# A minibinder for a tail assembly chaperone-like protein

The surface covered by the binder was mostly helical: a stretch rich in alanine and other nonpolar residues near the target's C-terminus, bordered by charged side chains. The target was a tail assembly chaperone E/41/14-like protein from Betaproteobacteria, possibly a single domain of it. All structures and binding outcomes here are computational predictions, and none came from an assay.

Target sequence: MTTITLREPVEINGAQIGVLSLRRPKVRDLEAIDKVQGETAKTVMLIANLAEWTPEQVRELDAADFAAASKAVAEMLGNG

Starting binder, 87 residues: SEEFVEAMEEFLENDDTPLEDAIELVEALIEEAEREGDEDLARILRRIKAKFESIRDNGGTDRELKTAKLAFRLAILYFLEVYVYNN

The predicted pose of the binder on its target:
Amino acid sequence: MTTITLREPVEINGAQIGVLSLRRPKVRDLEAIDKVQGETAKTVMLIANLAEWTPEQVRELDAADFAAASKAVAEMLGNG
Amino acid sequence: SEEFVEAMEEFLENDDTPLEDAIELVEALIEEAEREGDEDLARILRRIKAKFESIRDNGGTDRELKTAKLAFRLAILYFLEVYVYNN
Repeated sequence: MTTITLREPVEINGAQIGVLSLRRPKVRDLEAIDKVQGETAKTVMLIANLAEWTPEQVRELDAADFAAASKAVAEMLGNG
Repeated sequence: SEEFVEAMEEFLENDDTPLEDAIELVEALIEEAEREGDEDLARILRRIKAKFESIRDNGGTDRELKTAKLAFRLAILYFLEVYVYNN
């Protein structure tokens, strides 16, 4: 589990959420994005699955927070 | 340089980049991460490079190649946002 403190909190179910918690990717998570069209859409879907957020909620992240999430996932994929 | 950024953006938009080209791109991004003093990113990128080189030298499954390219794409997105687009 990797936790990212958000620069810009996101509203989730009526609450302001200031952290993004990402579990480690499983093979099923990688398989689930194989058929997703577009590289940005794949990334949004992957982060959504790892955070247990909706893709719509991930799209509300500040760009820098999305980038930080992307780096965290890159590290988890490389450790494996 | 603008040429470097365009190469990274092209990789992001193209899922069939040859492995030899991907290795050259990751080497270039390692140098840029080191120039920025971002040792965490450089370490991540060196692991990605090692994965690409292992696939090149020893073979690998389509899943292994896709996963390594995904990791590289995520690292590129981070670099561009933090060091290129943050203006």

At the start, binder helix 4 laid Thr67, Leu70 and Ala71 against target Leu77, then ran across target Ala74, Ala67 and Ala63. Binder helix 3 met target Lys71, Glu75 and Asn79. Each variant carried mutations in the binder and was compared with the template, the best design up to that point.

## 1. Positions 44, 63 and 81

Versus the template, Ile44→Val, Arg63→His and Glu81→Arg were predicted to bind far worse. The shorter Val44 lost contact with target Lys71, and His63 traded a salt bridge to target Asp34 for packing on target Val27. Arg81 still lay against target Ala63 and Ala67, with its charge reversed. The blame could not be divided, and the template stayed.

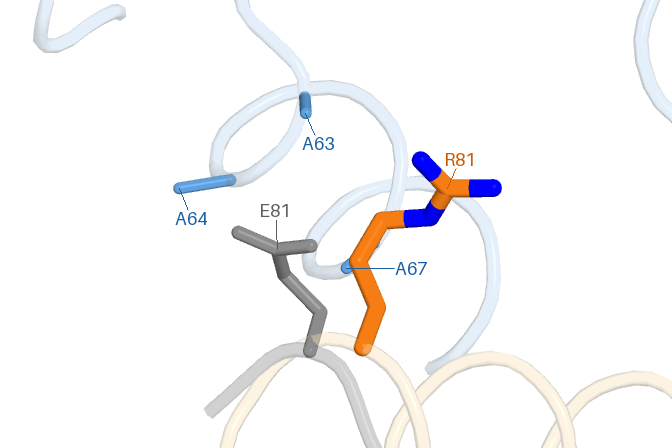
Glu81→Arg beside target Ala63, Ala64 and Ala67, with the old side chain gray, the new one orange and target residues blue. Each close-up shows one of several predicted models, with close polar atoms joined by dashes; only those that persist from model to model count as bonds in the text.

## 2. Positions 63, 71 and 81

The Arg63→Glu, Ala71→Glu and Glu81→Gly variant was evaluated; the predicted verdict was strongly detrimental. The binder could not be placed reliably, so its new contacts were unknown. Plausibly, Glu63 repelled target Asp34, Glu71 pushed a charge against nonpolar target Leu77, and Gly81 both gave up packing and loosened the helix.

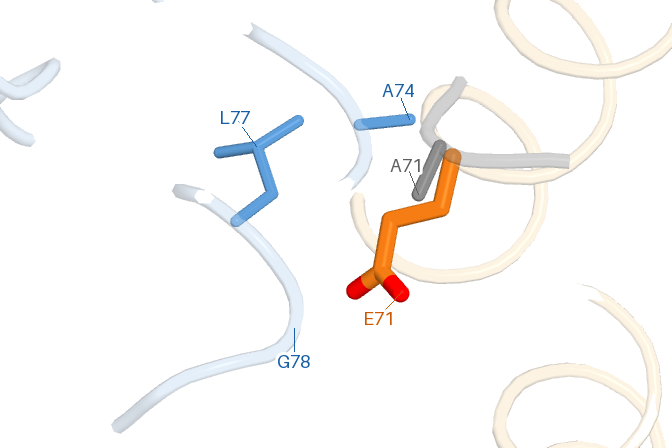
Ala71→Glu with target Ala74, Leu77 and Gly78.

## 3. Positions 66 and 71

What Lys66→His and Ala71→Ser produced was weaker predicted binding. Position 66 lost its marginal contact with target Asp34. Ser71 kept packing on target Leu77 and added a hydrogen bond to the backbone of target Ala74, which may not have repaid the cost of a hydroxyl in nonpolar surroundings.

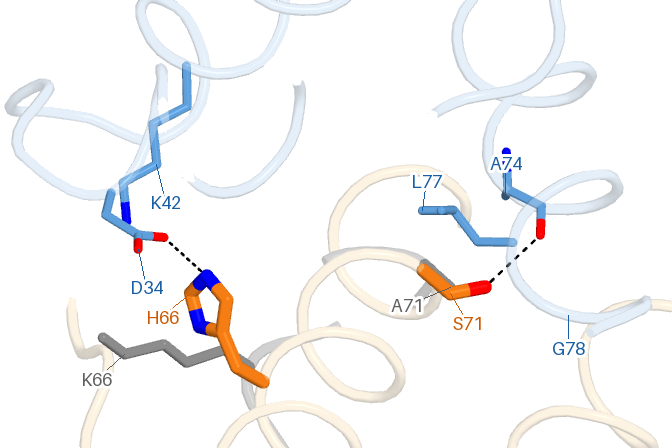
Ala71→Ser and Lys66→His with target Asp34, Lys42, Ala74, Leu77 and Gly78.

## 4. Positions 43 and 51

Arg43→Lys with Lys51→His was expected to bind about as well as the template, which was retained. The salt bridge from position 43 to target Glu75 disappeared, while position 51, previously without a steady partner, settled against target Gly78. Either the effects cancelled or both were small.

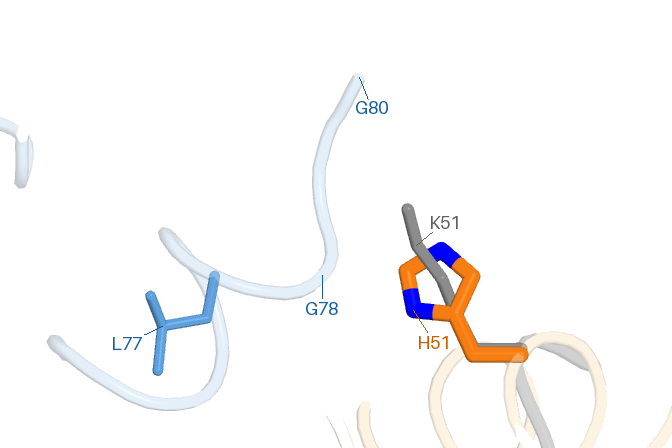
Lys51→His near target Leu77, Gly78 and Gly80.

## 5. Positions 63 and 74

For Arg63→Asn and Leu74→Arg, the computed verdict was detrimental. Asn63 lost the bridge to target Asp34, although binder Lys66 formed one instead. Leu74 had packed among target Thr43, Ser70, Val73 and Ala74; arginine left Ser70, hydrogen-bonded to Thr43 and paired with target Glu39. Fitting a long, charged side chain into this largely nonpolar site may have cost more than those bonds returned.

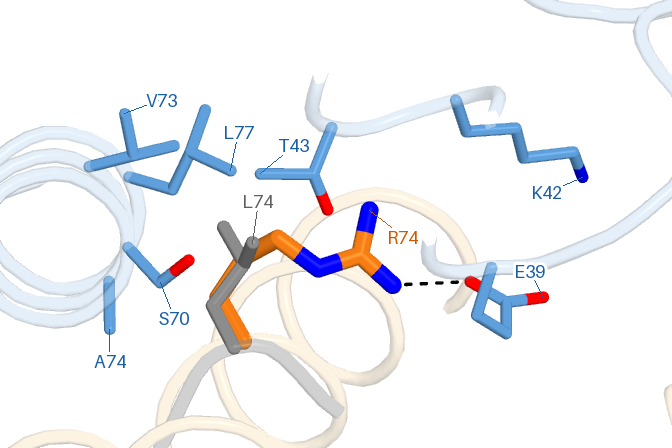
Leu74→Arg among target Glu39, Lys42, Thr43, Ser70, Val73, Ala74 and Leu77.

## 6. Positions 63, 78 and 81

Arg63→Ile, Tyr78→Trp and Glu81→Tyr produced much weaker modelled binding. Ile63 gave up target Asp34 and only grazed target Val27 and Leu30. Trp78 kept tyrosine's partners, target Ala67, Ala68 and Lys71, while Tyr81 shifted from target Ala63 toward Phe66. The alanine-rich surface may have offered too little depth for the added bulk.

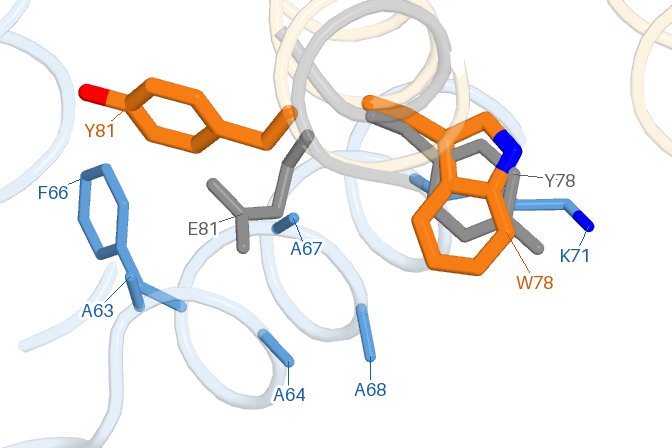
Tyr78→Trp and Glu81→Tyr against target Ala63, Ala64, Phe66, Ala67, Ala68 and Lys71.

## 7. Positions 75 and 81

Compared with the template, Ala75→Glu and Glu81→Asp were predicted to bind far worse, and no dependable bound arrangement emerged. Binder Ala75 had just brushed target Ala74, so glutamate probably brought a charge close to a nonpolar patch. Aspartate at 81 offered less carbon chain to lay on target Ala63 and Ala67, and also suits helices less well.

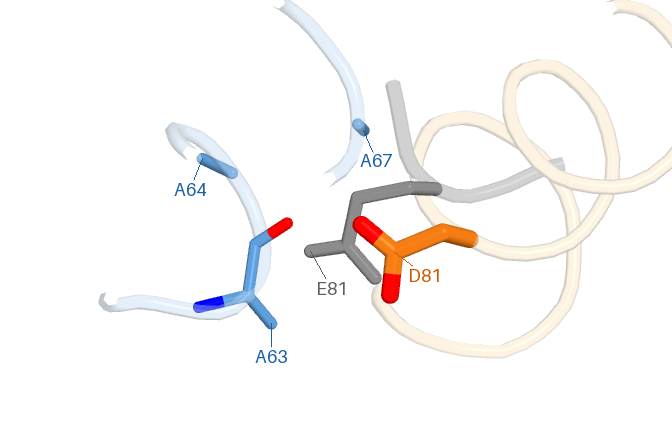
Glu81→Asp beside target Ala63, Ala64 and Ala67.

## 8. Positions 12, 63 and 81

The Leu12→Phe, Arg63→Gln and Glu81→Met variant was judged inconsequential for predicted binding and was not kept. Phe12 turned a glancing contact with target Glu39 into packing, and flexible, nonpolar Met81 added target Phe66 to its alanine partners. Gln63 lost the bridge to target Asp34. The extra packing may have offset that loss.

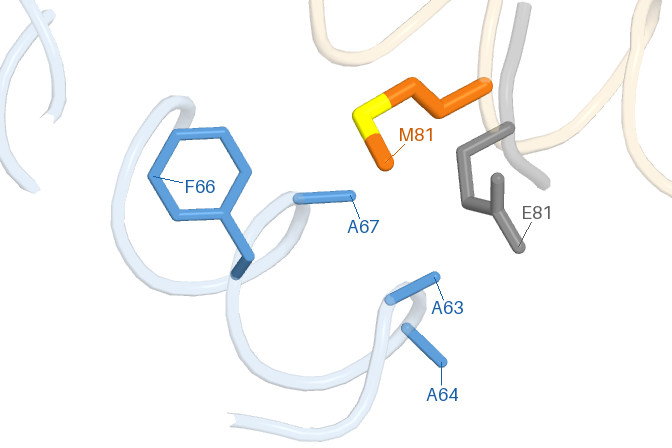
Glu81→Met with target Ala63, Ala64, Phe66 and Ala67.

## 9. Positions 4 and 69

What Phe4→Leu and Lys69→Arg produced was tighter predicted binding, and this variant became the template. Neither position held a steady contact with the target before or after, so the contacts did not explain the gain. An effect on the binder's own fold was one possibility.

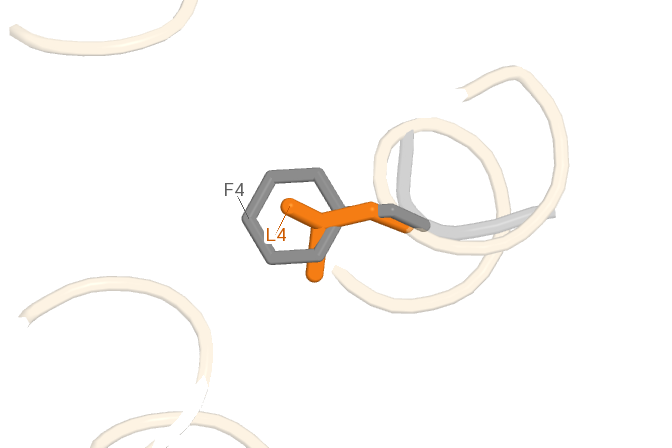
Phe4→Leu, with no target residue close enough to be drawn.

## 10. Positions 15, 17 and 47

Versus the new template, Asp15→Pro, Thr17→Ile and Arg47→Lys were predicted to bind better, and all three were carried forward. In the binder's loop, Asp15 had sat near the like charge of target Glu39; proline packed against that residue instead. Ile17 stayed clear of the target, and Lys47 preserved the hydrogen bond to target Asn79.

Binder Arg73 also exchanged its salt bridge with target Glu39 for hydrogen bonds to that residue's backbone and to target Thr40 and Thr43. Relief of charge repulsion was a likely contributor, though no variant isolated it.

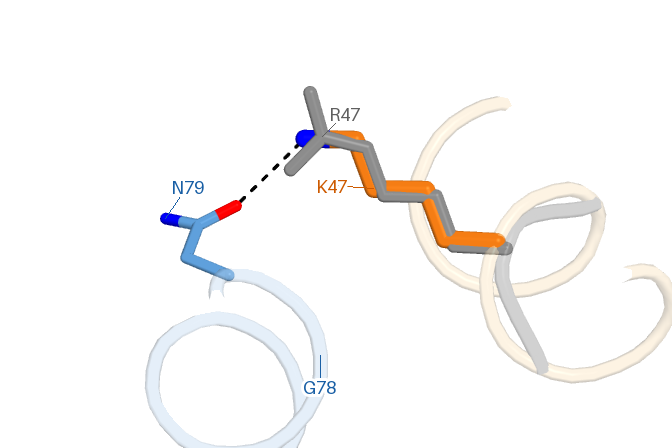
Arg47→Lys near target Gly78 and Asn79.

## 11. Positions 15 and 63

The modelled verdict on Pro15→His and Arg63→Asn was strongly detrimental. His15 scarcely reached target Glu39, and binder Arg73 fell back from its hydrogen bonds to the earlier salt bridge. Arg63 had been packing on target Leu30 and Glu31 as well as pairing with Asp34; the short asparagine kept none of this. Two parts of the interface thus lost contact together.

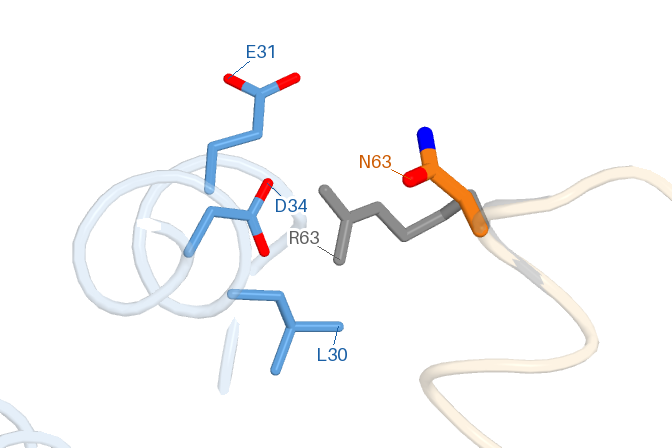
Arg63→Asn with target Leu30, Glu31 and Asp34.

## 12. Positions 2, 68 and 74

Glu2→Lys, Ala68→Ile and Leu74→Ala produced weaker computed binding. Position 2 remained away from the target, and Ile68 made only a faint contact with target Gly78. Alanine at 74 kept target Ser70, Val73 and Ala74 but lost Thr43, which binder Leu77 picked up. Binder Arg73 again swapped its hydrogen bonds for the bridge to target Glu39. No single cause stood out.

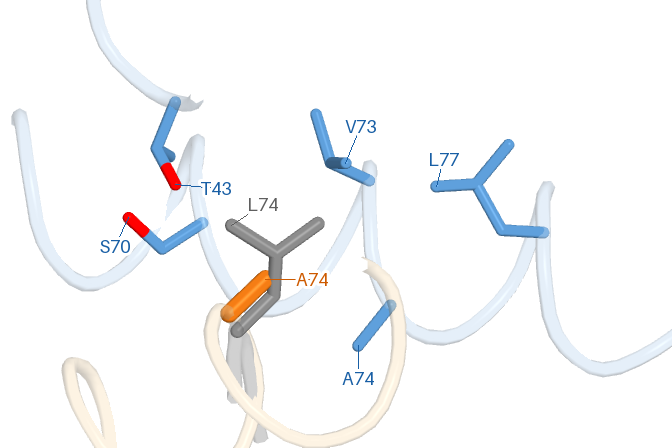
Leu74→Ala among target Thr43, Ser70, Val73, Ala74 and Leu77.

## 13. Positions 71 and 81

Against the template, Ala71→Gln and Glu81→Trp were expected to bind worse. Gln71 added packing and a hydrogen bond to the backbone of target Ala74, while Trp81 reached only the alanines that glutamate had. Binder Thr67 came off target Leu77 and binder Leu74 off target Thr43, suggesting that the larger side chains displaced helix 4.

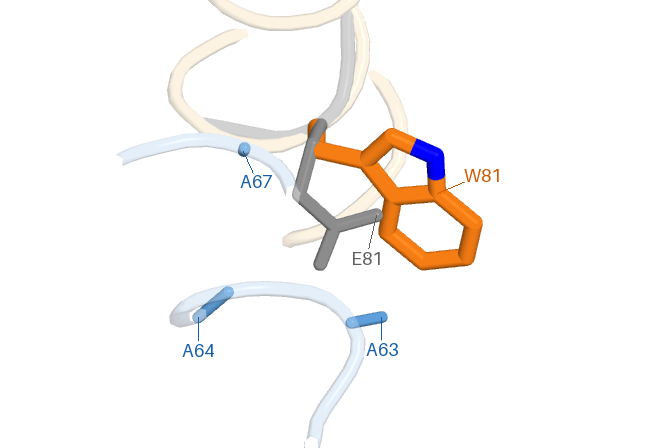
Glu81→Trp beside target Ala63, Ala64 and Ala67.

## 14. Positions 44 and 75

The Ile44→Ala and Ala75→Val variant came out as detrimental in the prediction. Ile44 had covered target Lys71, Ala74 and Glu75, whereas alanine hardly reached Glu75, and binder Arg43 lost its bridge to that residue too. Val75 contacted target Ala74 as lightly as alanine had. Lost packing at 44 was the more visible explanation.

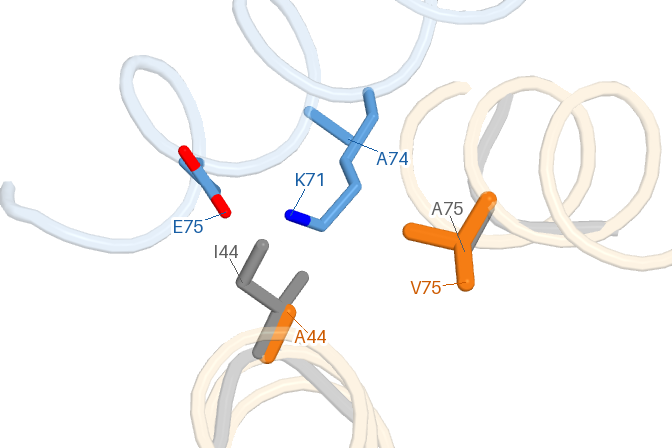
Ile44→Ala and Ala75→Val with target Lys71, Ala74 and Glu75.

## 15. Positions 73 and 74

What Arg73→Ala and Leu74→Ala produced was tighter predicted binding, making this the new template. Ala73 gave up arginine's hydrogen bonds but still packed on target Glu39, and alanine at 74 retained target Ser70, Val73 and Ala74 while losing Thr43. Binder Tyr78 left target Ala68. Elsewhere, binder Leu12 formed a backbone-to-backbone hydrogen bond with target Glu39, binder Asp40 paired with target Lys71, and binder Lys51 bonded to the backbone of target Gly80.

Trimming the two neighbours may have let the binder seat more closely. Leu74→Ala had also been in unsuccessful variant 12, so it could not take the credit alone.

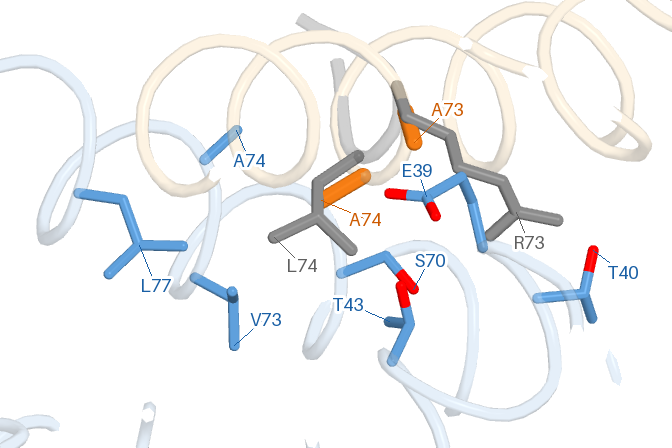
Leu74→Ala and Arg73→Ala with target Glu39, Thr40, Thr43, Ser70, Val73, Ala74 and Leu77.

## 16. Positions 6, 57 and 62

Glu6→Arg, Asp57→Glu and Asp62→Glu were predicted to bind about as well as the template and were not adopted. None of these positions engaged the target steadily in either form, consistent with the lack of effect even from a charge reversal.

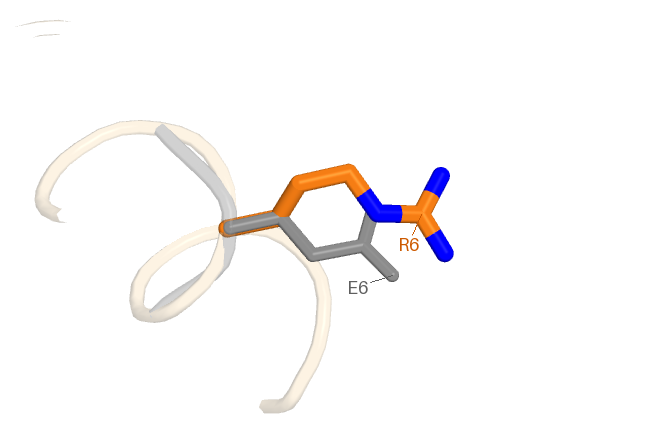
Glu6→Arg, with no target residue near enough to show.

## 17. Positions 47 and 63

For Lys47→Gln and Arg63→Leu, the computed verdict was inconsequential, and the template stayed. Gln47 packed on target Asn79 in place of a hydrogen bond. Leu63 lost target Glu31 and Asp34 but lay against target Val27 and Leu30, while binder Lys66 took over the bridge to Asp34. Nonpolar packing and the replacement ion pair may have compensated.

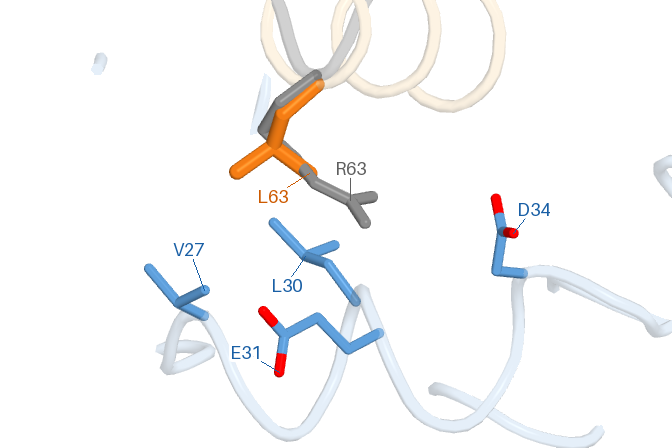
Arg63→Leu with target Val27, Leu30, Glu31 and Asp34.

## What this target wants from a binder

The best design was variant 15, predicted to bind far better than the start, with a confidently modelled interface. It carried Phe4→Leu, Asp15→Pro, Thr17→Ile, Arg47→Lys, Lys69→Arg, Arg73→Ala and Leu74→Ala.

Final sequence: SEELVEAMEEFLENPDIPLEDAIELVEALIEEAEREGDEDLARILRKIKAKFESIRDNGGTDRELKTARLAFAAAILYFLEVYVYNN

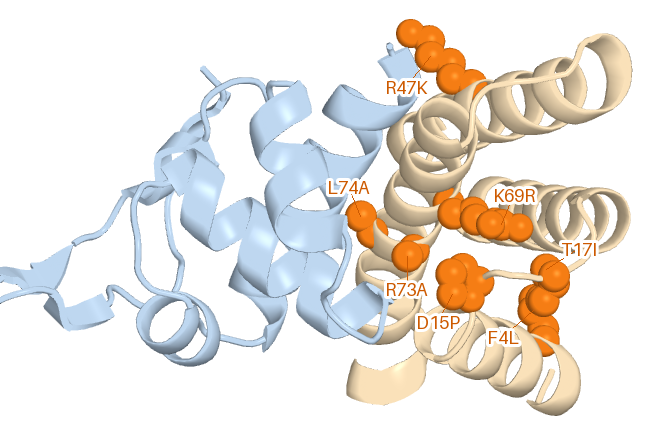
The whole final complex, with the target pale blue, the binder pale orange and side chains that differ from the start as orange spheres.

The predictions favored a close-fitting, largely nonpolar face on binder helix 4. Thr67, Leu70 and Ala71 surrounded target Leu77, with alanines at 73 and 74 preferred as a pair. Binder Leu77 packed on target Thr40, Thr43 and Phe66, and binder Tyr78 on target Ala67 and Lys71. At 81, over the target's alanines, unbranched glutamate or methionine fitted. Helix 3 contributed full-sized Ile44, and the loop offered uncharged Pro15 to target Glu39.

Around this core, binder Asp40, Arg43 and Arg63 paired with target Lys71, Glu75 and Asp34, respectively, while binder Lys47 and Lys51 hydrogen-bonded to the target's C-terminus. These polar contacts looked partly replaceable: leucine or glutamine at 63 and lysine at 43 were tolerated alongside other mutations.

The predictions argued against polar or larger residues at binder positions 71 and 75, arginine at 74, smaller side chains at 44, and aromatic, short or positive ones at 81. Since mutations always came in groups, those warnings applied most firmly to the combinations tested.